Engineer: The target is a transcriptional regulator from Eubacteriales, possibly just one domain of it. Its sequence is: MYLKRLRELREDHDLKQTDIAKLLGIHQPVYSRYERGYQNIPLEHLVKLADFYQVSLDYIFERTEEK

The starting antibody Fv is: VH: QVQLVQSGAEVKKPGSSVKVSCKASGGSLSDYGNSWVRQAPGQGLEWMGWISLYYRSINYAQKFQGRVIITADESSNTAYMELNSLKSEDTAVYYCAKEERRERRGGQSKRTGALAIWGQGTMVTVSS VL: DIVLTQTPLSLPVSLGDQASISCRSSQSPGYDPIFIYRHWYLQKPGQSPKLLIYKVSNRFSGVPDRFSGSGSGTDFTLKISRVEAEDLGVYFCSQNFLGRNYTFGAGTKLELK

Predicted complex (target, then binder):
């Protein structure tokens, strides 16, 4: 599953994948696979990212696309 | 160039509410977050909260949680801050401020993370 | 909660002097330092604050190069190489988490001797 908004949020905040991996307590290659869609991100990490970025899960899943 | 123009000064009684407006011109409020910051006379700056129309997200400083309501109207390009249950210590200048404008999609720019654009301030006086 | 301690609170100078203002952040156990952004603002009498330096060392657009910022760990510093009359006012350091949750120092008044 590819969640393009994970990359967009990270780049919007001028963060590296290593920064997010550290936040989640995982290795950077694991986070890279989540962000590129090669491996599904666990729900617990996704909730942490939603709280970290202060966005809804619906935003991350592209379910609330408003102009 | 983005400008933020706020509503005029207000005098209020304790226990009442105030709603301050902040209209943007020369750009959109939806680019990045919009903050409210206050400054009591002769005092420093105190962040009250933030709204992002882009992320559909609102965050309030803990001190103001339950008393402050921050909203925005995209069609009028105006943000609002309402502070309820006013006390004399709420006498302050209230500023709206926003982060630098986000660049167009294909040319993504880095965010400052700072309050780059400030309104002129709105004096709210709370007295009996 | 995060507290920013500015030193000095008052800084009397003569025009042409070098000025240095320091800010120290209390450490917050809930935040990795890499996600903390640190800035400097100037507020002149009767005016709104204006951004000078963002993310420790970056001058905002239109800010003269006599202003510089630096920092390491929880300490960050603003320097003015040659103070000019338009530099007088109150300087605030600030810290925030990803563009929100701002904390400000108490301010440093830069004034003529």
């Amino acid at each position: 599953m590819y969640l393009k908004r994970l990359r967009e949020l990270r780049e919007d905040h001028d963060l590296k994948q290593t920064d997010i991996a550290k936040l989640l307590g995982i290795h950077q290659p694991v986070y890279s696979r989540y962000e590129r869609g090669y491996q599904n991100i666990p729900l617990e990490h996704l909730v942490k990212l939603a709280d970290f970025y202060q966005v809804s899960l619906d935003y991350i899943f592209e379910r609330t696309e408003e102009k | 160039q983005v400008q933020l123009v706020q509503s005029g000064a207000e005098v209020k009684k304790p226990g009442s509410s105030v709603k301050v407006s902040c209209k943007a011109s020369g750009g959109s409020l939806s680019d990045y977050g919009n903050s409210w910051v206050r400054q009591a006379p002769g005092q420093g700056l105190e962040w009250m909260g933030w709204i992002s129309l882009y992320y559909r997200s609102i965050n309030y400083a803990q001190k103001f949680q339950g008393r402050v309501i921050i909203t925005a109207d995209e069609s009028s390009n105006t943000a609002y801050m309402e502070l309820n249950s006013l006390k004399s210590e709420d006498t302050a200048v209230y500023y709206c401020a926003k982060e630098e404008r986000r660049e167009r999609r294909g040319g993504q720019s880095k965010r400052t993370g700072a309050l780059a654009i400030w309104g002129q301030g709105t004096m709210v006086t709370v007295s009996s | 909660d995060i507290v920013l301690t500015q030193t000095p609170l008052s800084l009397p100078v003569s025009l042409g002097d070098q000025a240095s203002i320091s800010c120290r952040s209390s450490q917050s156990p809930g935040y990795d330092p890499i996600f903390i952004y640190r800035h400097w603002y100037l507020q002149k009498p009767g005016q709104s604050p204006k951004l000078l330096i963002y993310k420790v060392s970056n001058r905002f657009s239109g800010v003269p190069d006599r202003f510089s910022g630096s920092g390491s760990g929880t300490d960050f510093t603003l320097k003015i190489s040659r103070v000019e009359a338009e530099d007088l006012g109150v300087y605030f350091c600030s810290q925030n988490f990803l563009g929100r949750n701002y904390t400000f120092g108490a301010g440093t008044k830069l004034e003529l001797k």

Where is the site?

Analyst: It covers helix and loop residues within L9 to L23, F52 to Y59 and T64 to E66. Target residues go unprefixed, H: and L: mark the antibody's heavy and light chains, and each chain is numbered sequentially. All structures and outcomes here are computed, not measured.

Engineer: The starting design has no reliable pose to show contacts. How does H:Y54->R + H:N59->K + L:Y31->D alter the interaction?

Analyst: The predicted interaction is enhanced, making this the best design so far. H:R54 forms a salt bridge with D12, H:K59 grazes Q54, and L:D31 makes no steady contact. Charge pairing plausibly helps, but no change is isolated here.

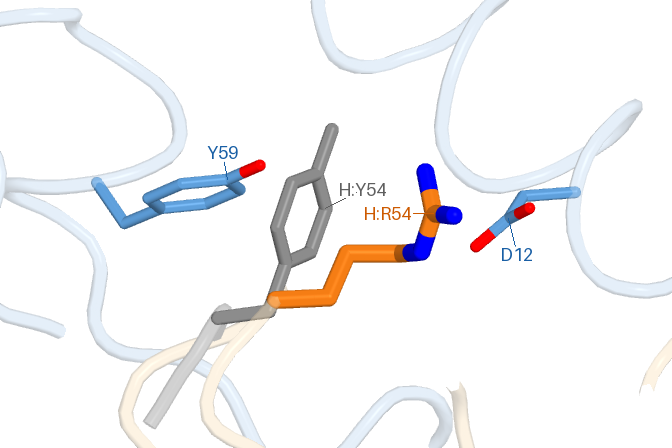
H:Y54->R is shown with D12 and Y59, the old side chain gray, the new one orange and target residues blue. Each close-up shows one of several predicted models, with close polar atoms joined by dashes; the description keeps to bonds found in a majority of the models.

Engineer: In CDR-H3, H:R101 pairs with D12 and D14 and hydrogen-bonds to D12's backbone, while H:K110 grazes D14. L:F97 rests against F52. Is H:R101->K + H:K110->R + L:F97->P tolerated without losing affinity?

Analyst: No, predicted affinity falls, so we drop it. No reliable pose remains. Lysine may not reproduce arginine's hydrogen bonds, and proline removes an aromatic contact, but either explanation is an inference.

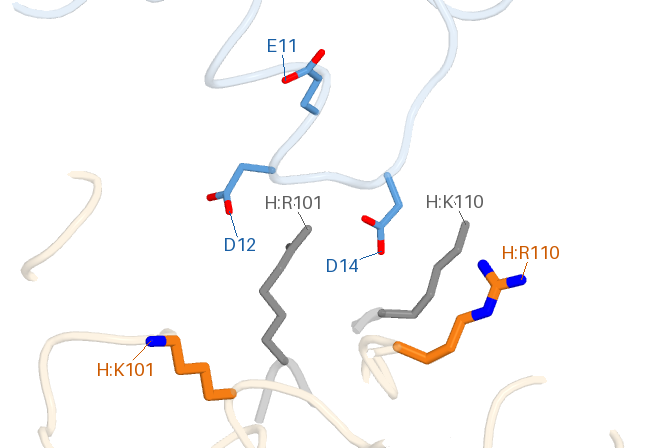
H:R101->K + H:K110->R is laid onto the earlier pose, with E11, D12 and D14.

Engineer: H:S109, also in CDR-H3, has no steady contact. Should H:S109->L keep, gain or lose binding?

Analyst: It is expected to keep it. Leucine only brushes D14, apparently adding little, so serine stays.

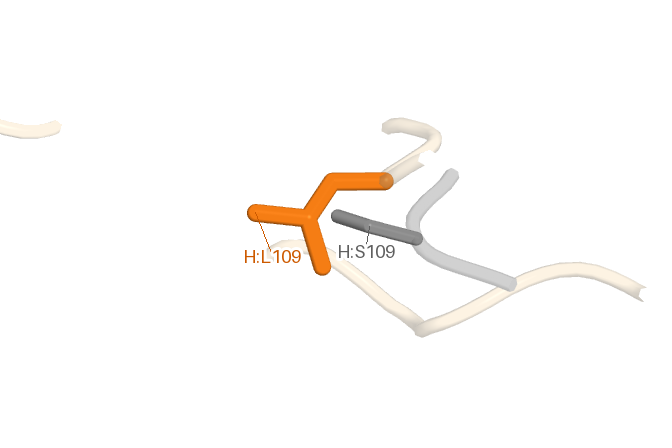
H:S109->L is shown, with no target residue close enough to draw.

Engineer: H:S57 hydrogen-bonds to Q54's backbone, H:R101 holds D12 and D14, and L:R100 bonds to F52's backbone while leaning on Q54. Does H:S57->L + H:R101->Y + L:R100->V reduce binding?

Analyst: Yes, predicted binding drops sharply, and we discard it. The pose becomes uncertain. Leucine and valine side chains cannot hydrogen-bond, and tyrosine lacks positive charge, so several polar anchors probably fail together.

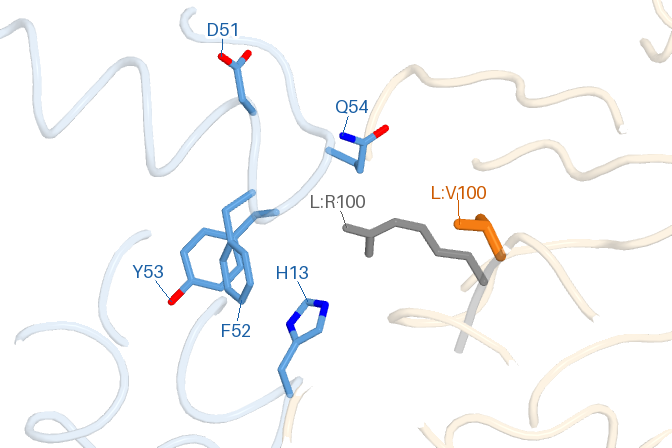
L:R100->V is shown with H13, D51, F52, Y53 and Q54.

Engineer: L:I34 in CDR-L1 lies against D19. What consequence does L:I34->R have?

Analyst: Modelled binding becomes stronger, and we carry it forward. Arginine keeps that packing and adds a salt bridge to D19. This apparently outweighs the nearby positive K16 and the loss of H:R111's packing on H13.

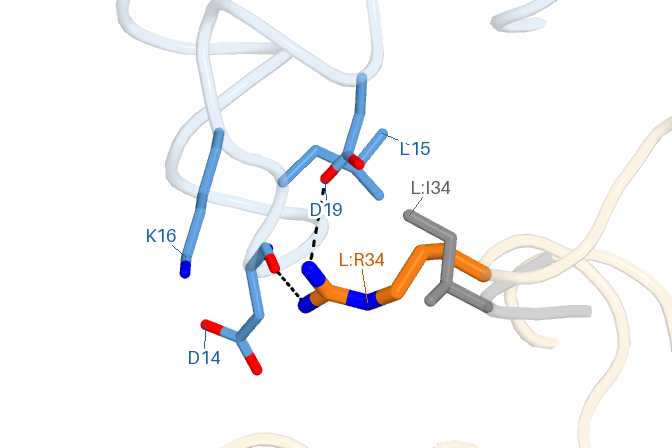
L:I34->R is shown with D14, L15, K16 and D19.

Engineer: In CDR-H3, H:Q108 and H:G113 lack steady contacts, and H:K110 grazes D14. Should H:Q108->P + H:K110->Y + H:G113->P go into affinity maturation?

Analyst: Yes, it boosts predicted binding and becomes the best design so far. H:Y110 packs against D12 and D14, H:P108 brushes E11, and H:P113 makes no steady contact. H:Y55 gains a hydrogen bond to H13, and H:R104 engages D14 and E11's backbone, while H:R111 loses two backbone-involving bonds, to D12 and D14. Prolines may stiffen the loop, but the three changes share the credit.

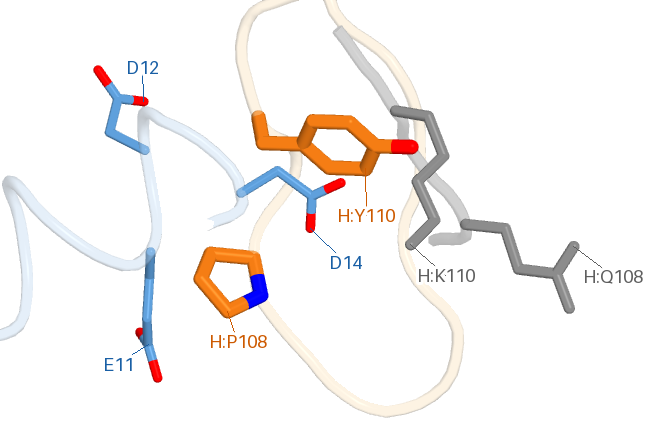
H:K110->Y + H:Q108->P is shown with E11, D12 and D14, the old binder laid onto the new pose.

Engineer: H:P108 brushes E11. H:R111 now packs against D12 and H13, hydrogen-bonds to H13, and pairs backbones with D12. How does H:P108->F + H:R111->A alter the interaction?

Analyst: The modelled interaction is greatly diminished, so neither stays. Alanine retains only the backbone bond, and H:Y55 also loses its H13 bond. H:F108 reaches R7, and H:R54 and H:Y55 settle against D12, apparently without compensating for the losses around H13.

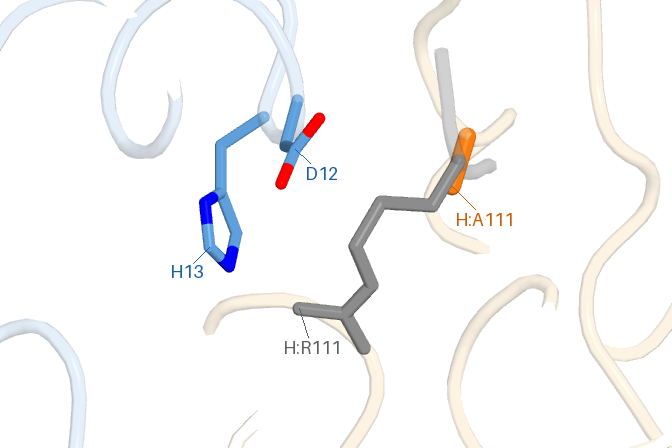
H:R111->A is shown with D12 and H13.

Engineer: Neither H:R105 in CDR-H3 nor L:R38 in CDR-L1 steadily touches the target. Is H:R105->G + L:R38->H tolerated?

Analyst: No, much predicted affinity is lost, and both arginines stay. The replacements make no steady contacts either, so contacts don't explain it. Loop shape or overall charge might matter.

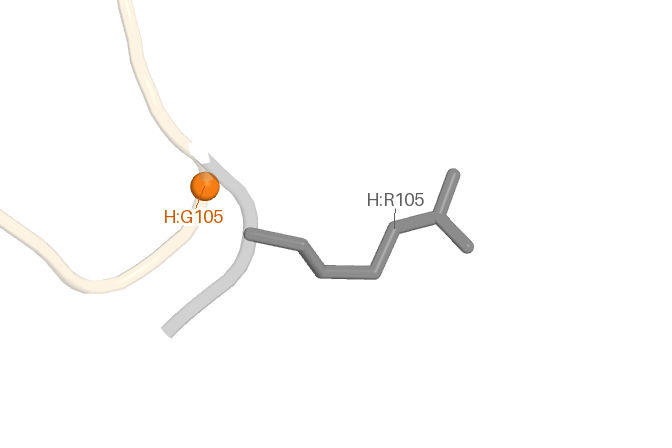
H:R105->G is shown, with no target residue near enough to draw.

Engineer: H:R54 in CDR-H2 now has a backbone hydrogen bond to Y59. Should the reversion H:R54->Y keep, gain or lose binding?

Analyst: It is expected to lose binding, so arginine remains. Tyrosine only skims D12 and Y59, although H:R56 gains contacts with E65. This isolates a preference for arginine, perhaps because its charge suits the acidic surroundings.

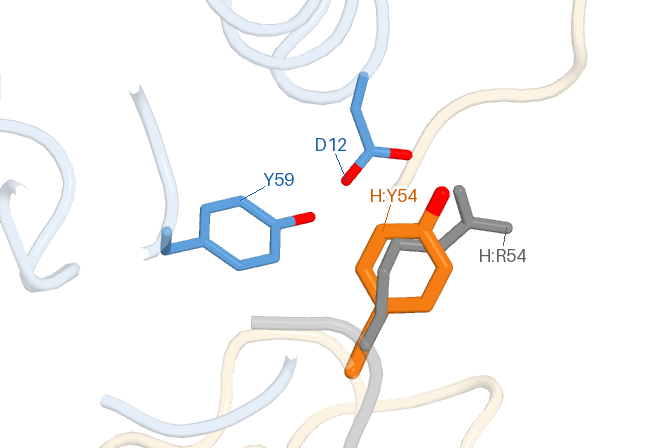
H:R54->Y is shown with D12 and Y59.

Engineer: H:N34 in CDR-H1 has no steady contact, and H:S109 now grazes D12. Does H:N34->I + H:S109->L reduce binding?

Analyst: Yes, severely in the prediction, so we reject it. H:I34 stays off the target and H:L109 brushes D14. H:Y55 packs against D12 but loses its H13 bond, and H:R104 releases E11 and D14. Leucine alone is neutral in an earlier design, so H:N34->I may be disturbing the loops, though that is unproven.

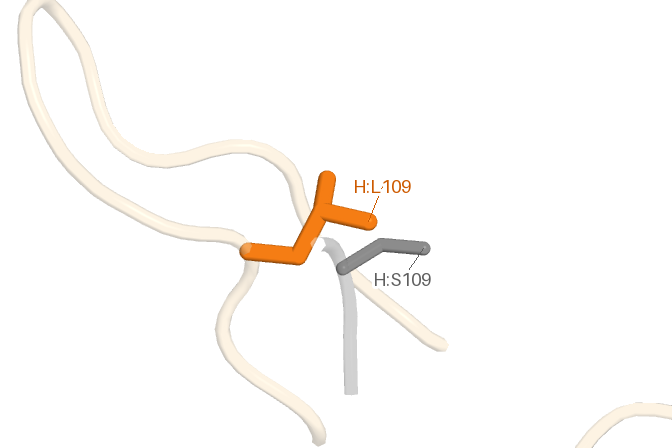
H:S109->L is shown, with no target residue within drawing range.

Engineer: H:K59 grazes Q54, and H:Y110 covers D12 and D14. L:R34 pairs with D19, bonds to its backbone and lies against the like-charged K22. What follows from H:K59->N + H:Y110->K + L:R34->I?

Analyst: Predicted binding becomes far weaker, and the reversions are dropped. No dependable pose survives. Losing the D19 salt bridge and the tyrosine packing together is a plausible cause.

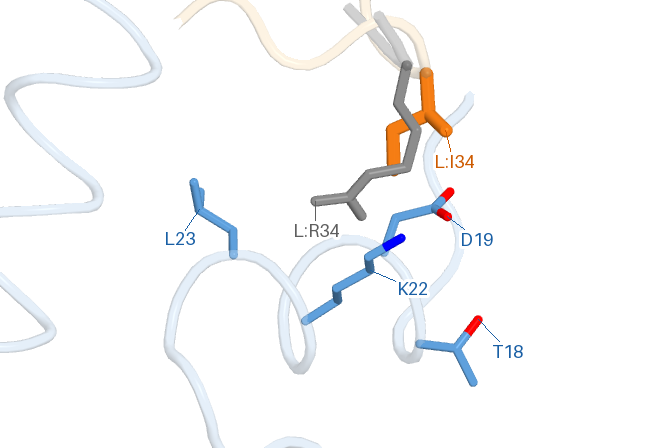
L:R34->I is shown with T18, D19, K22 and L23.

Engineer: H:Y32 and L:D32, each in its chain's first CDR, lack steady contacts. Should H:Y32->S + L:D32->I go into maturation?

Analyst: Yes, computed binding improves, making it the best design so far. L:I32 packs against K22 and L23, while L:R34 leaves K22 and bonds to D14's backbone. Isoleucine probably suits the leucine and the lysine's hydrocarbon stem. H:S32 makes no steady contact but could contribute indirectly.

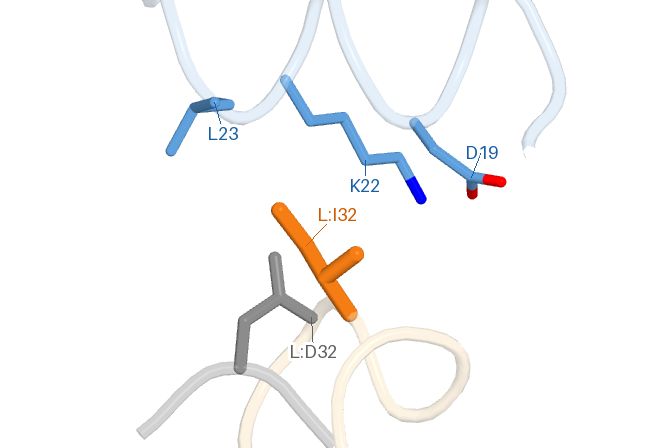
L:D32->I is shown with D19, K22 and L23, the old binder laid onto the new pose.

Engineer: H:L29 in CDR-H1 and H:T112 in CDR-H3 have no steady contacts. How does H:L29->I + H:T112->I alter the interaction?

Analyst: The predicted interaction is essentially unaltered, so neither is adopted. Neither isoleucine engages the target, which probably explains it.

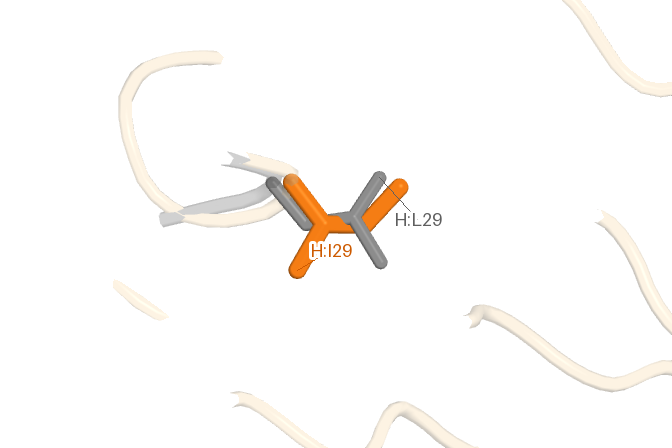
H:L29->I is shown, with no target residue close enough to include.

Engineer: Is H:T112->I tolerated alone, at that same non-contacting position?

Analyst: Yes, with predicted affinity about unchanged. Isoleucine again finds no partner, and threonine stays.

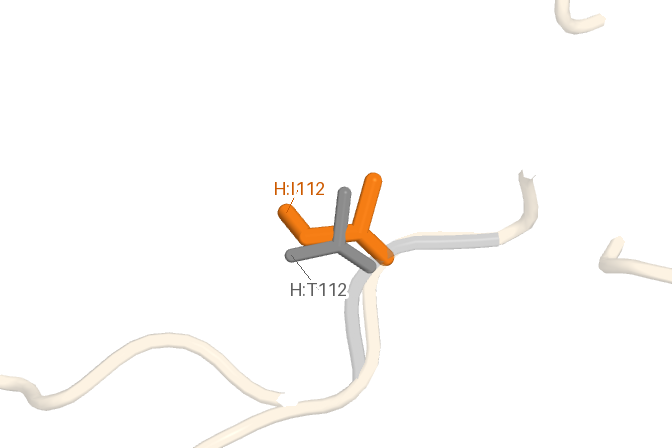
H:T112->I is shown, with no target residue near enough to appear.

Engineer: H:S109 grazes D12, while H:T112 and CDR-L2's L:V56 lack steady contacts. Should H:S109->L + H:T112->I + L:V56->I keep, gain or lose binding?

Analyst: It is expected to lose a great deal, and is set aside. H:L109 still grazes D12, neither new isoleucine engages, and L:I32 loses its K22 packing. Those small shifts hardly explain the drop. L:V56->I is a suspect, but so is leucine in this remodelled CDR-H3.

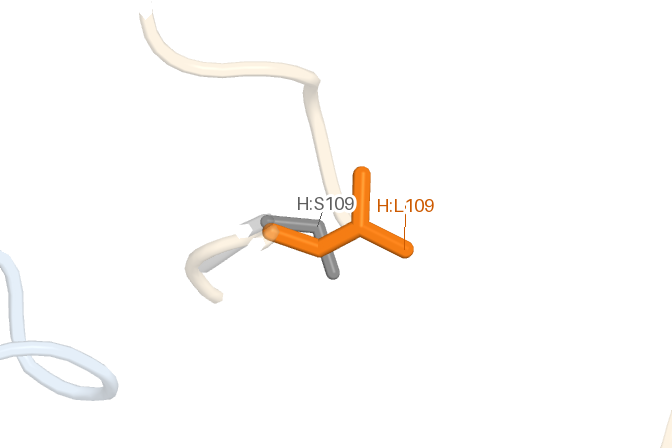
H:S109->L is shown, with no target residue close enough to display.

Engineer: Which design is best overall?

Analyst: The one completed by H:Y32->S + L:D32->I. Its predicted binding far exceeds the starting design's, with moderate confidence in the interface. Its sequence is: VH: QVQLVQSGAEVKKPGSSVKVSCKASGGSLSDSGNSWVRQAPGQGLEWMGWISLRYRSIKYAQKFQGRVIITADESSNTAYMELNSLKSEDTAVYYCAKEERRERRGGPSYRTPALAIWGQGTMVTVSS VL: DIVLTQTPLSLPVSLGDQASISCRSSQSPGDIPRFIYRHWYLQKPGQSPKLLIYKVSNRFSGVPDRFSGSGSGTDFTLKISRVEAEDLGVYFCSQNFLGRNYTFGAGTKLELK

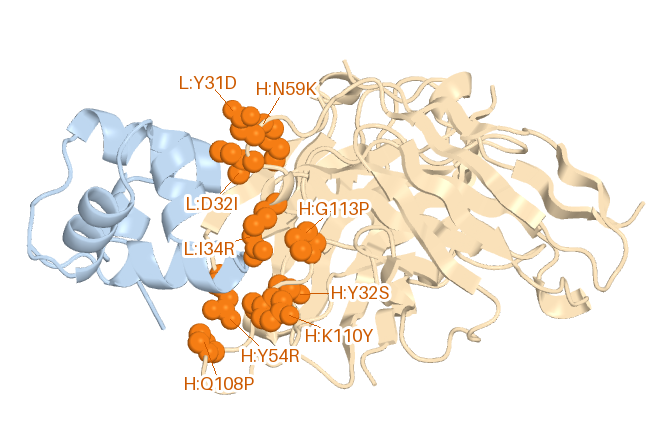
The final complex has the target pale blue, the binder pale orange and side chains differing from the start as orange spheres.

Engineer: What does this target want from a binder?

Analyst: The predictions favor arginines facing its acids: H:R101 at D12, H:R104 at D14 and L:R34 at D19, with arginine also preferred at H:54. H:Y55 and H:R111 pack and hydrogen-bond around H13, and H:Y110 covers D12 and D14. Hydrophobic side chains suit the neighbouring surface, with L:F35, L:F97 and L:L98 against F52, and L:I32 against K22 and L23. Hydrogen-bond donors H:R56, H:S57 and L:R100 meet the backbones of E65, Q54 and F52.

The predictions argue against stripping those polar anchors, and show no gain from extra hydrophobic bulk at H:109 or H:112. They also urge caution at H:N34, H:R105, L:R38 and L:V56, which lack steady contacts yet are changed in mutants that fare far worse.